User: What chemical problem does this site pose for a binder?

Advisor: The target, a Roadblock/LAMTOR2 domain-containing protein from unclassified Chloroflexota, mixes hydrophobic side chains with charged ones and exposed backbone. A binder has to cover the greasy parts without stranding polar groups away from water. All structures and outcomes here are computed, and none is measured.

User: The binder is a nanobody, and both chains are numbered sequentially.

Target: MKEVQRIIRELGASEGFSTVVLTDASGLPMATSEDFEAAQALAAIVAEVLRVAQRAGERLDMTDLTEIMLLSQDAQRGVLYRQFQAGERHLVLAMVIQPNHAYWQATSQIIQQIQQLLWK

Starting design: EVQLVESGGGLVQPGGSLRLSCAASGGTDDIYSMGWFRQAPGKEREFVAAILWDEGLTAYADSVKGRFTISADNSKNTAYLQMNSLKPEDTAVYYCAKVALDGRDDWGQGTLVTVSS

Backbone model:
Amino acid sequence: MKEVQRIIRELGASEGFSTVVLTDASGLPMATSEDFEAAQALAAIVAEVLRVAQRAGERLDMTDLTEIMLLSQDAQRGVLYRQFQAGERHLVLAMVIQPNHAYWQATSQIIQQIQQLLWK
Amino acid sequence: EVQLVESGGGLVQPGGSLRLSCAASGGTDDIYSMGWFRQAPGKEREFVAAILWDEGLTAYADSVKGRFTISADNSKNTAYLQMNSLKPEDTAVYYCAKVALDGRDDWGQGTLVTVSS
């Protein structure tokens, strides 16, 4: 339990990231970055974001949607939702990112760490 | 089998208060968090409040911030939602939920809160 929180806080402190939260598919938080009020704003809409992604995926015949990016008008700030499986859990990593920063590798490594910790 | 037991719902006048309880029973899970969602007739289920189990950090929907307080008694595996200054728009079935090491999405059966004069 504390290890997941440490991982999420380290990601939130990394270059190109700020607010980070790990939730289940309903948006119930498991771990957050230190700015918990901002993290709760991301968590609060998780279920809605996933419902939109599901509907869009069905209409576009893309049942494997894993990432949803919300970009500001000037594309200087993004909010990224990445869903994944850890054992039998359906989890969501939600974060504020700088879209022009390399984020995919770092988030993928964090997801792998979480998957190994929550094996089964 | 339902492992969350909710209580505390009922009928209350606008401006009144209620306290919901949610006890996790039957399991010895390592709980990450517990929380409350609600669903009004004809609407989608929405987030209300959550508490991180070990750190006690809390999260609230904007619509209830300042009026609702979530708390936990970790020794009893129980979360509480204190609802003050209740409004008619708070009328809904309130569902307790937890995220735990066992990986199940556990939901209570729901408890009805009606705010009406």
């Amino acid at each position: 339990m504390k290890e997941v929180q440490r991982i999420i806080r380290e990601l939130g402190a990394s270059e190109g990231f700020s607010t980070v939260v790990l939730t289940d598919a309903s948006g119930l938080p498991m771990a957050t970055s230190e700015d918990f009020e901002a993290a709760q704003a991301l968590a609060a809409i998780v279920a809605e974001v996933l419902r939109v992604a599901q509907r869009a995926g069905e209409r576009l015949d893309m049942t494997d949607l894993t990432e949803i990016m919300l970009l500001s008008q000037d594309a200087q700030r993004g909010v990224l939702y990445r869903q994944f499986q850890a054992g039998e859990r359906h989890l969501v990593l939600a974060m504020v990112i700088q879209p022009n920063h390399a984020y995919w590798q770092a988030t993928s490594q964090i997801i792998q760490q979480i998957q190994q910790l929550l094996w089964k | 089998e339902v492992q969350l037991v909710e209580s505390g719902g009922g009928l209350v006048q606008p401006g009144g208060s209620l306290r919901l309880s949610c006890a996790a029973s039957g399991g010895t899970d390592d709980i990450y968090s517990m929380g409350w969602f609600r669903q009004a007739p004809g609407k989608e289920r929405e987030f209300v409040a959550a508490i991180l189990w070990d750190e006690g950090l809390t999260a609230y929907a904007d619509s209830v911030k300042g009026r609702f307080t979530i708390s936990a008694d970790n020794s009893k595996n129980t979360a509480y939602l204190q609802m003050n200054s209740l409004k008619p728009e708070d009328t809904a079935v309130y569902y307790c939920a937890k995220v735990a090491l066992d990986g199940r999405d556990d939901w209570g059966q729901g408890t009805l809160v009606t705010v009406s004069s």

Each round modifies the incumbent, the best design so far. Is G35Y+L52I likely to reinforce the interaction?

Advisor: No, it is predicted to undermine it severely. Binder G35 in CDR1 grazes target L28, and L52 in CDR2 rests against target P29 and M30. The variant has no reliable pose. Tyrosine's bulk or isoleucine's branching could be responsible, and the starting design stays.

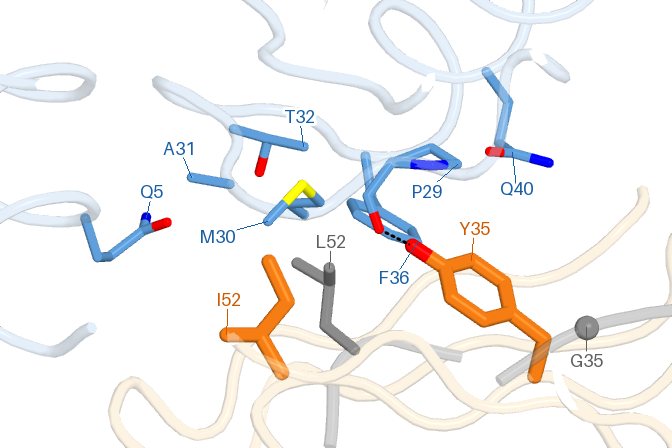
G35Y+L52I near target P29, M30 and F36, with old side chains gray, new ones orange and target residues blue. In every panel, a dashed line is a polar contact in that particular model; a bond that most other predictions lack is treated as absent in the text.

User: Would A100S+G103A, in CDR3, be preferred over the incumbent?

Advisor: Yes, it is predicted to bind better, and both substitutions carry forward. Binder S100 keeps alanine's backbone hydrogen bond to target R89. A103 skims R89, where glycine skimmed target E88 too, and binder E55 loses its hydrogen bond to target Q5. These contacts do not explain the gain.

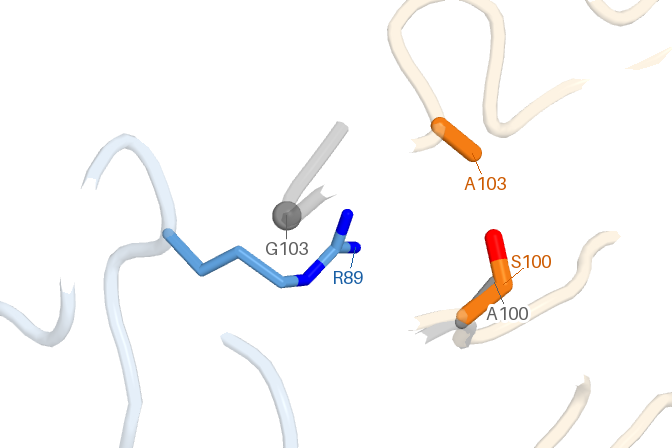
A100S+G103A beside target R89, with the old binder overlaid on the new pose.

User: Claim: L52P+A97M and the incumbent bind about equally. True or false?

Advisor: False; predicted binding is far worse, with no dependable pose. In the incumbent, L52 covers target P29, M30 and F36, while A97 in CDR3 just reaches target L28. Proline may distort CDR2, or methionine may crowd the interface.

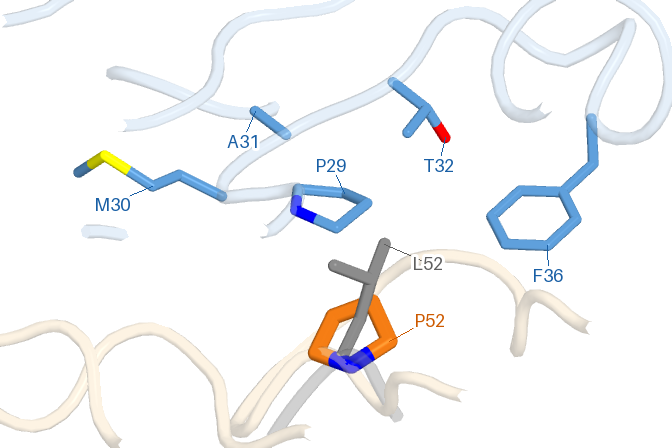
L52P near target P29, M30 and F36.

User: Does V99I+A103P raise, lower or preserve binding?

Advisor: It raises predicted binding and becomes the incumbent. Binder I99 meets target D24, L28 and M30, as valine did, with an extra carbon. P103 settles against target E88 and R89, where alanine only brushed R89. Fuller packing and a stiffer CDR3 are plausible reasons, but the credit cannot be divided.

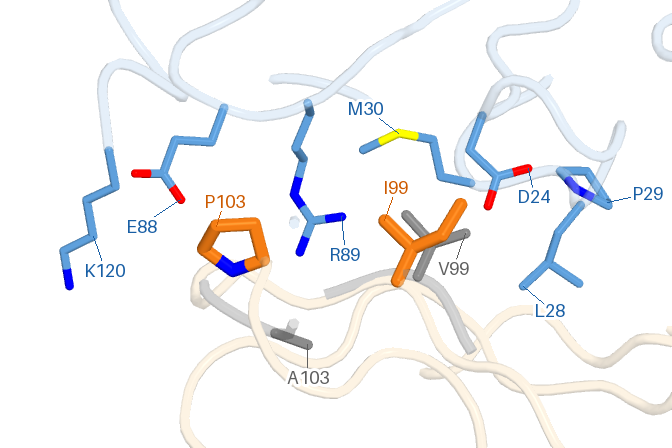
V99I+A103P with target D24, L28, M30, E88 and R89.

User: Is S33G+A97F likely to strengthen the interaction?

Advisor: No, it is expected to weaken it greatly. Glycine removes the hydrogen bond from binder S33, in CDR1, to the target P29 backbone. F97 presses on target L28 and P29, but the pose shifts and binder Y32 leaves target V4, M30 and L118. The ring may gain its contacts by displacing the binder.

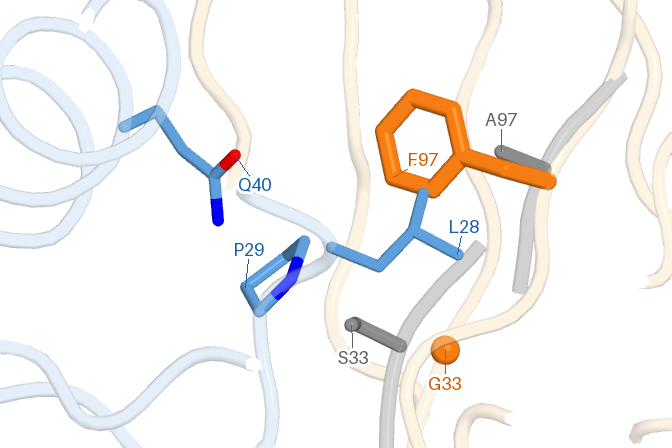
S33G+A97F near target L28, P29 and Q40, with the old binder overlaid on the new pose.

User: Would A50V be preferred for engaging the target?

Advisor: Yes, it is modelled as binding better and is carried forward. Alanine at this CDR2 position touches only target P29, whereas valine reaches L28, P29 and F36. Binder L52 also picks up target T32. The added methyl groups probably fill spare room in a hydrophobic patch.

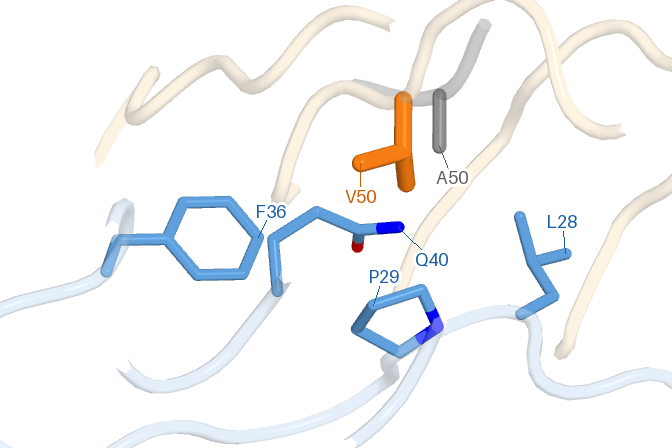
A50V with target L28, P29, F36 and Q40.

User: True or false: L57N binds about as well as the incumbent?

Advisor: False; it is predicted to bind worse. Both side chains at this CDR2 position lie against target F36, but a polar amide is probably a poorer partner for that ring than leucine. Binder V50 also loses F36, and Y32 loses target L118.

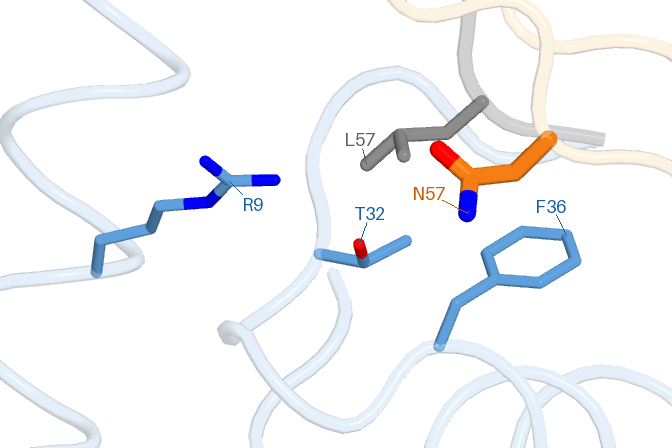
L57N near target R9, T32 and F36.

User: Does L52R+L101K raise, lower or preserve binding?

Advisor: It lowers predicted binding sharply. Binder R52 keeps target F36 but trades leucine's packing on P29, M30 and T32 for hydrogen bonds to the P29 and M30 backbone. K101 in CDR3 makes a backbone hydrogen bond to target R89, replacing light contacts with R89, L117, L118 and K120. Binder I31 and Y32 lose target K2. The new bonds may not repay the cost of taking charges out of water.

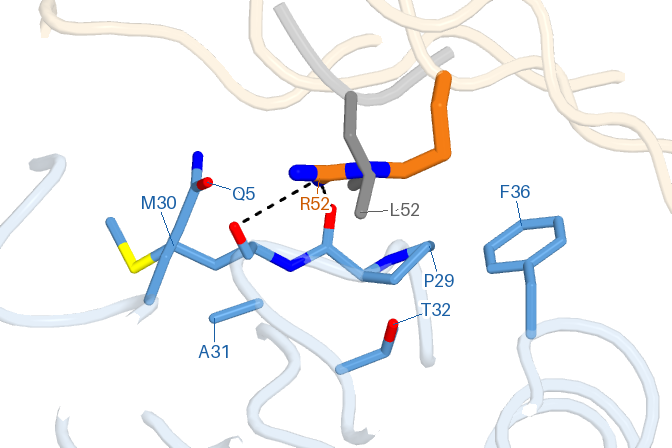
L52R near target P29, M30, T32 and F36.

User: Is G35A+L57Q likely to reinforce the interaction?

Advisor: No, the predicted interaction is weaker. Binder A35 loses glycine's faint contact with target L28, and V50 loses L28 as well. Q57 stays on target F36. This fits the earlier suggestion that an amide suits F36 less than leucine does, though G35A may contribute.

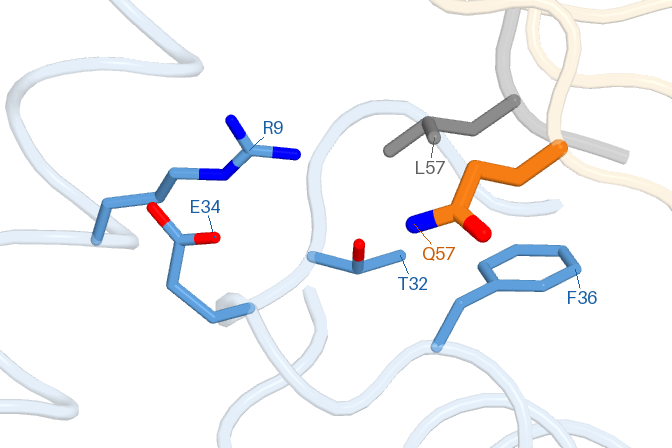
L57Q near target T32, E34 and F36.

User: Would I99H be preferred over the incumbent?

Advisor: No, the incumbent is predicted to bind better. Histidine keeps target D24, L28 and M30, and adds T23 and a hydrogen bond to the L28 backbone. However, binder I31 and Y32 let go of target K2, and Y32 also leaves V4. A flat, polar ring seems to fit here less well than an aliphatic chain.

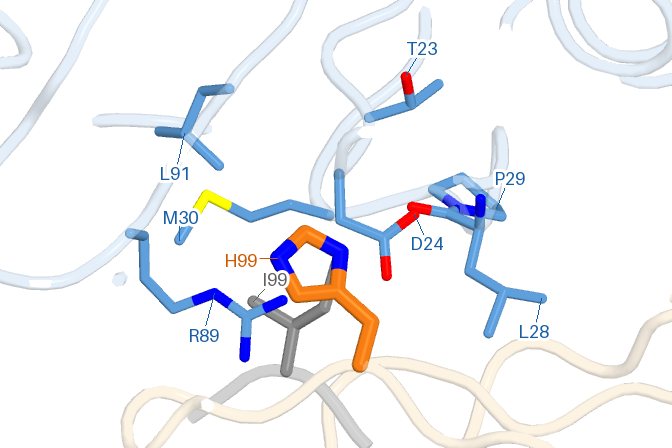
I99H with target T23, D24, L28 and M30.

User: Claim: I99R+D102F and the incumbent bind about equally. True or false?

Advisor: False; predicted binding is much worse, and no credible pose emerges. Arginine might seem a partner for target D24, but binder position 99 also faces the hydrophobic L28 and M30. D102F meanwhile removes an acid lightly touching target R89. Either change could be the cause.

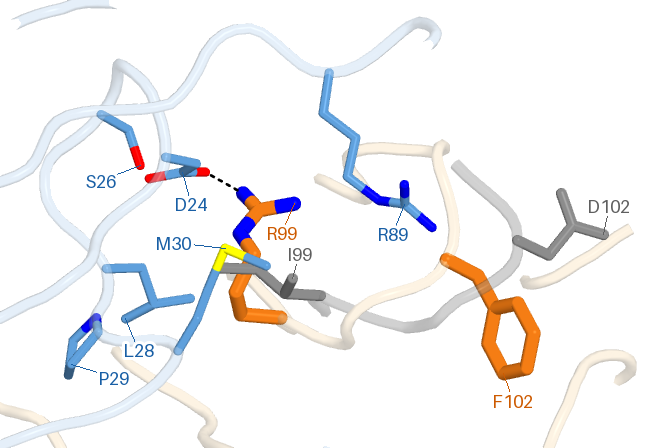
I99R+D102F near target D24, L28, M30 and R89.

User: What does V50I+D102F do to binding?

Advisor: It lowers it greatly in the prediction. Binder I50 keeps target P29 and F36 but swaps L28 for Q40, while L52 loses target M30 and T32. F102 lies against target E88 and makes a backbone hydrogen bond to R89. Isoleucine may overfill the space, but D102F, shared with the previous round, is also suspect.

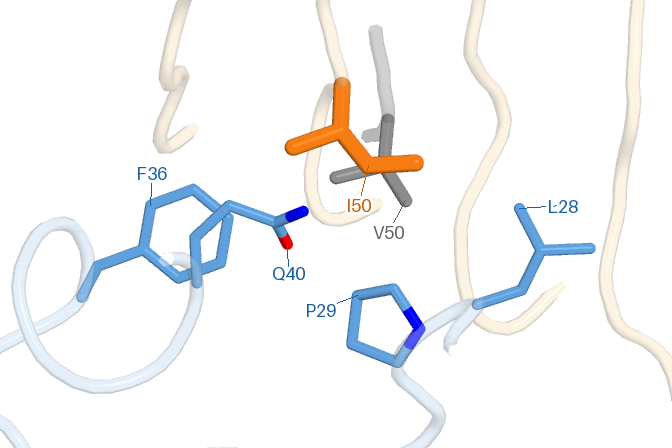
V50I with target L28, P29, F36 and Q40.

User: Is S100E+L101E likely to reinforce the interaction?

Advisor: No, it is expected to undermine it badly. Binder position 100 loses its backbone hydrogen bond to target R89 and only grazes target D24. E101 leans on R89 without a salt bridge, and binder I31 and Y32 lose target K2. Repulsion from the target's D24 and E88 is one possibility.

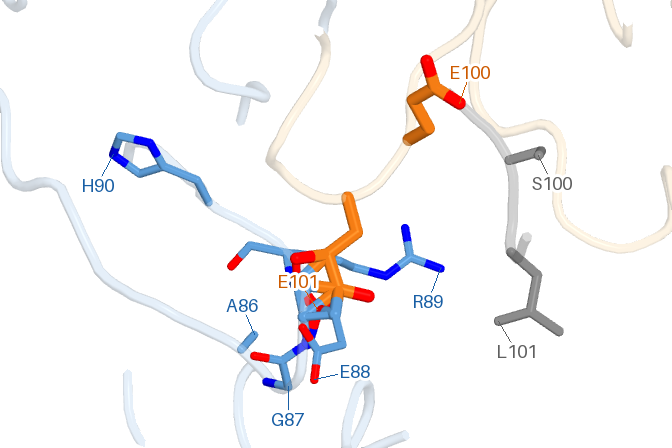
S100E+L101E near target E88, R89 and H90, with the old binder overlaid on the new pose.

User: Would S33Y+E55R be preferred for engaging the target?

Advisor: No, the incumbent is predicted to bind far better, and the variant finds no trustworthy pose. Tyrosine replaces the small serine bonded to the target P29 backbone, and arginine reverses the charge of a CDR2 residue resting on target Q5. Crowding or repulsion from the target's nearby R9 could explain it.

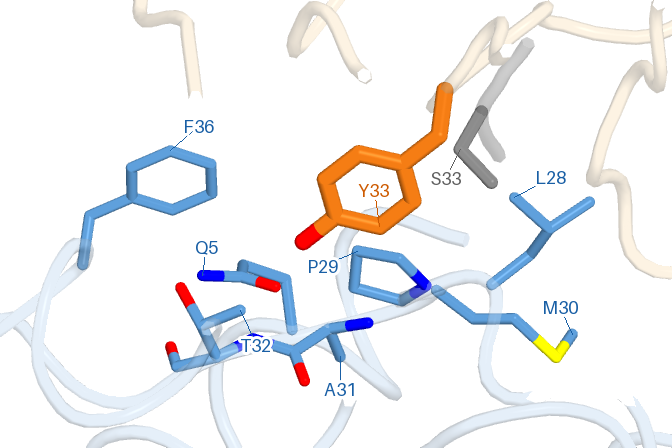
S33Y near target L28, P29 and M30.

User: True or false: S100E alone binds about as well as the incumbent?

Advisor: False; it is predicted to bind far worse, even without L101E. The backbone hydrogen bond to target R89 survives, yet binder Y32 loses target V4 and L118, and V50 loses F36. Glutamate's length or charge may unsettle the wider interface.

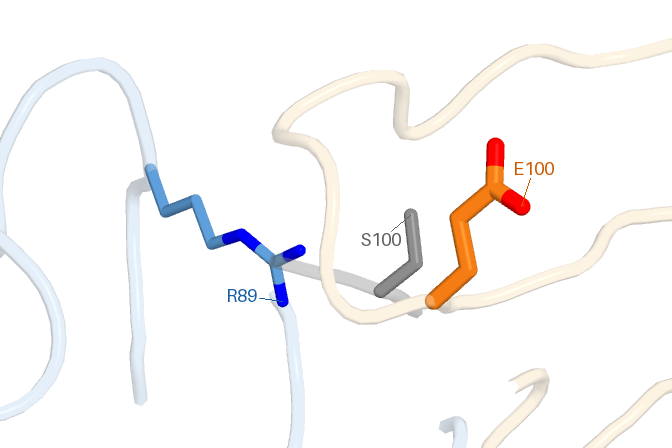
S100E beside target R89.

User: Does E55G+D102N raise, lower or preserve binding?

Advisor: It lowers predicted binding by a wide margin. Binder G55 gives up target Q5, and although N102 gains a backbone hydrogen bond to target R89, binder I31 and Y32 lose target K2. Both substitutions remove an acid near a target arginine, which may matter, but their effects cannot be separated.

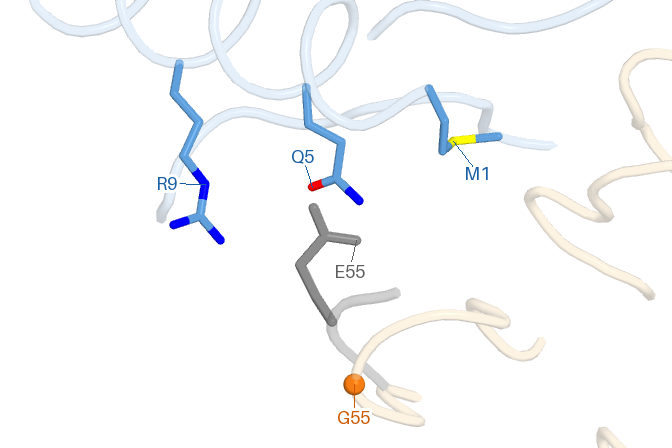
E55G near target M1, Q5 and R9.

User: Is D54Y+S100W likely to strengthen the interaction?

Advisor: No, the predicted interaction is far weaker, with no reliable pose. Tyrosine eliminates the salt bridge between binder D54, in CDR2, and target K2. Tryptophan puts a large ring where serine's backbone bonds to target R89. Lost charge pairing and crowding are both plausible.

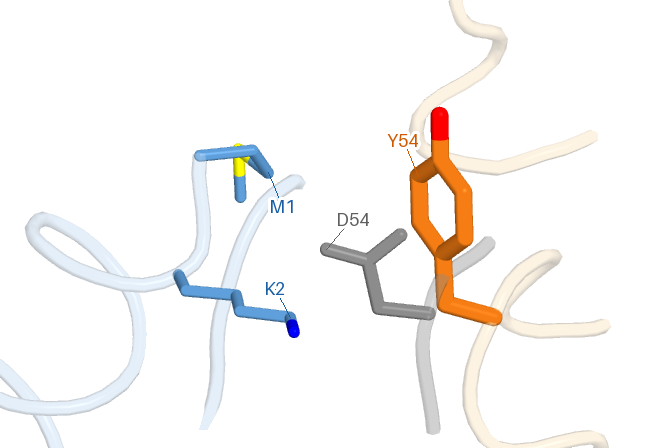
D54Y near target M1 and K2.

User: Would L101I be preferred over the incumbent?

Advisor: No; the two are predicted to bind about equally, so leucine stays. It brushes target R89, L117, L118 and K120, while isoleucine brushes only R89 and K120. Such light contacts probably contribute little.

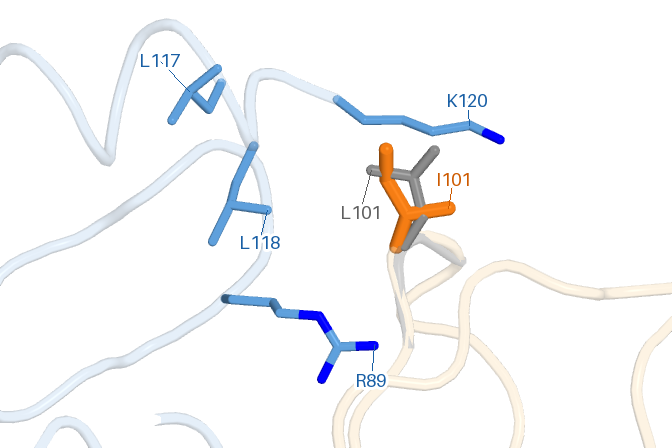
L101I near target R89, L117, L118 and K120.

User: Which design is best overall?

Advisor: The one carrying A50V+V99I+A100S+G103P. It is predicted to bind far better than the starting design, with a confidently modelled interface.

Final design: EVQLVESGGGLVQPGGSLRLSCAASGGTDDIYSMGWFRQAPGKEREFVAVILWDEGLTAYADSVKGRFTISADNSKNTAYLQMNSLKPEDTAVYYCAKISLDPRDDWGQGTLVTVSS

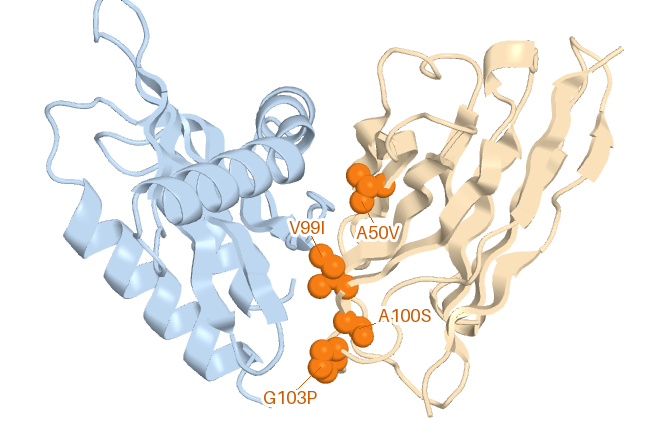
The final complex, with the target pale blue, the binder pale orange and side chains that differ from the start as orange spheres.

User: What does this target want from a binder?

Advisor: The predictions favor closely fitted aliphatic side chains over the target's L28, P29, M30 and F36, supplied by binder V50, L52, L57 and I99. Framework F37 and W107 extend that cover to target S26, and Y32 spans target K2, V4, M30 and L118.

Around this core, the favored design has a small serine at 33 bonding to the target P29 backbone, and a backbone hydrogen bond from I31 to target K2. Target R89 is met by the backbone of a small residue at 100 and by proline at 103. Binder D54, E44 and K65 form salt bridges with target K2, R51 and E37, respectively. Position 101 accepts leucine or isoleucine.

The clearest things to avoid, according to the predictions, are asparagine at 57, histidine at 99 and glutamate at 100. Bulk at 33, 35 or 97, replacing L52, and removing the acids at 54, 55 or 102 also look unfavorable, though those changes appear only in pairs. An added hydrogen bond is no guarantee of better predicted binding, especially when packing elsewhere is lost.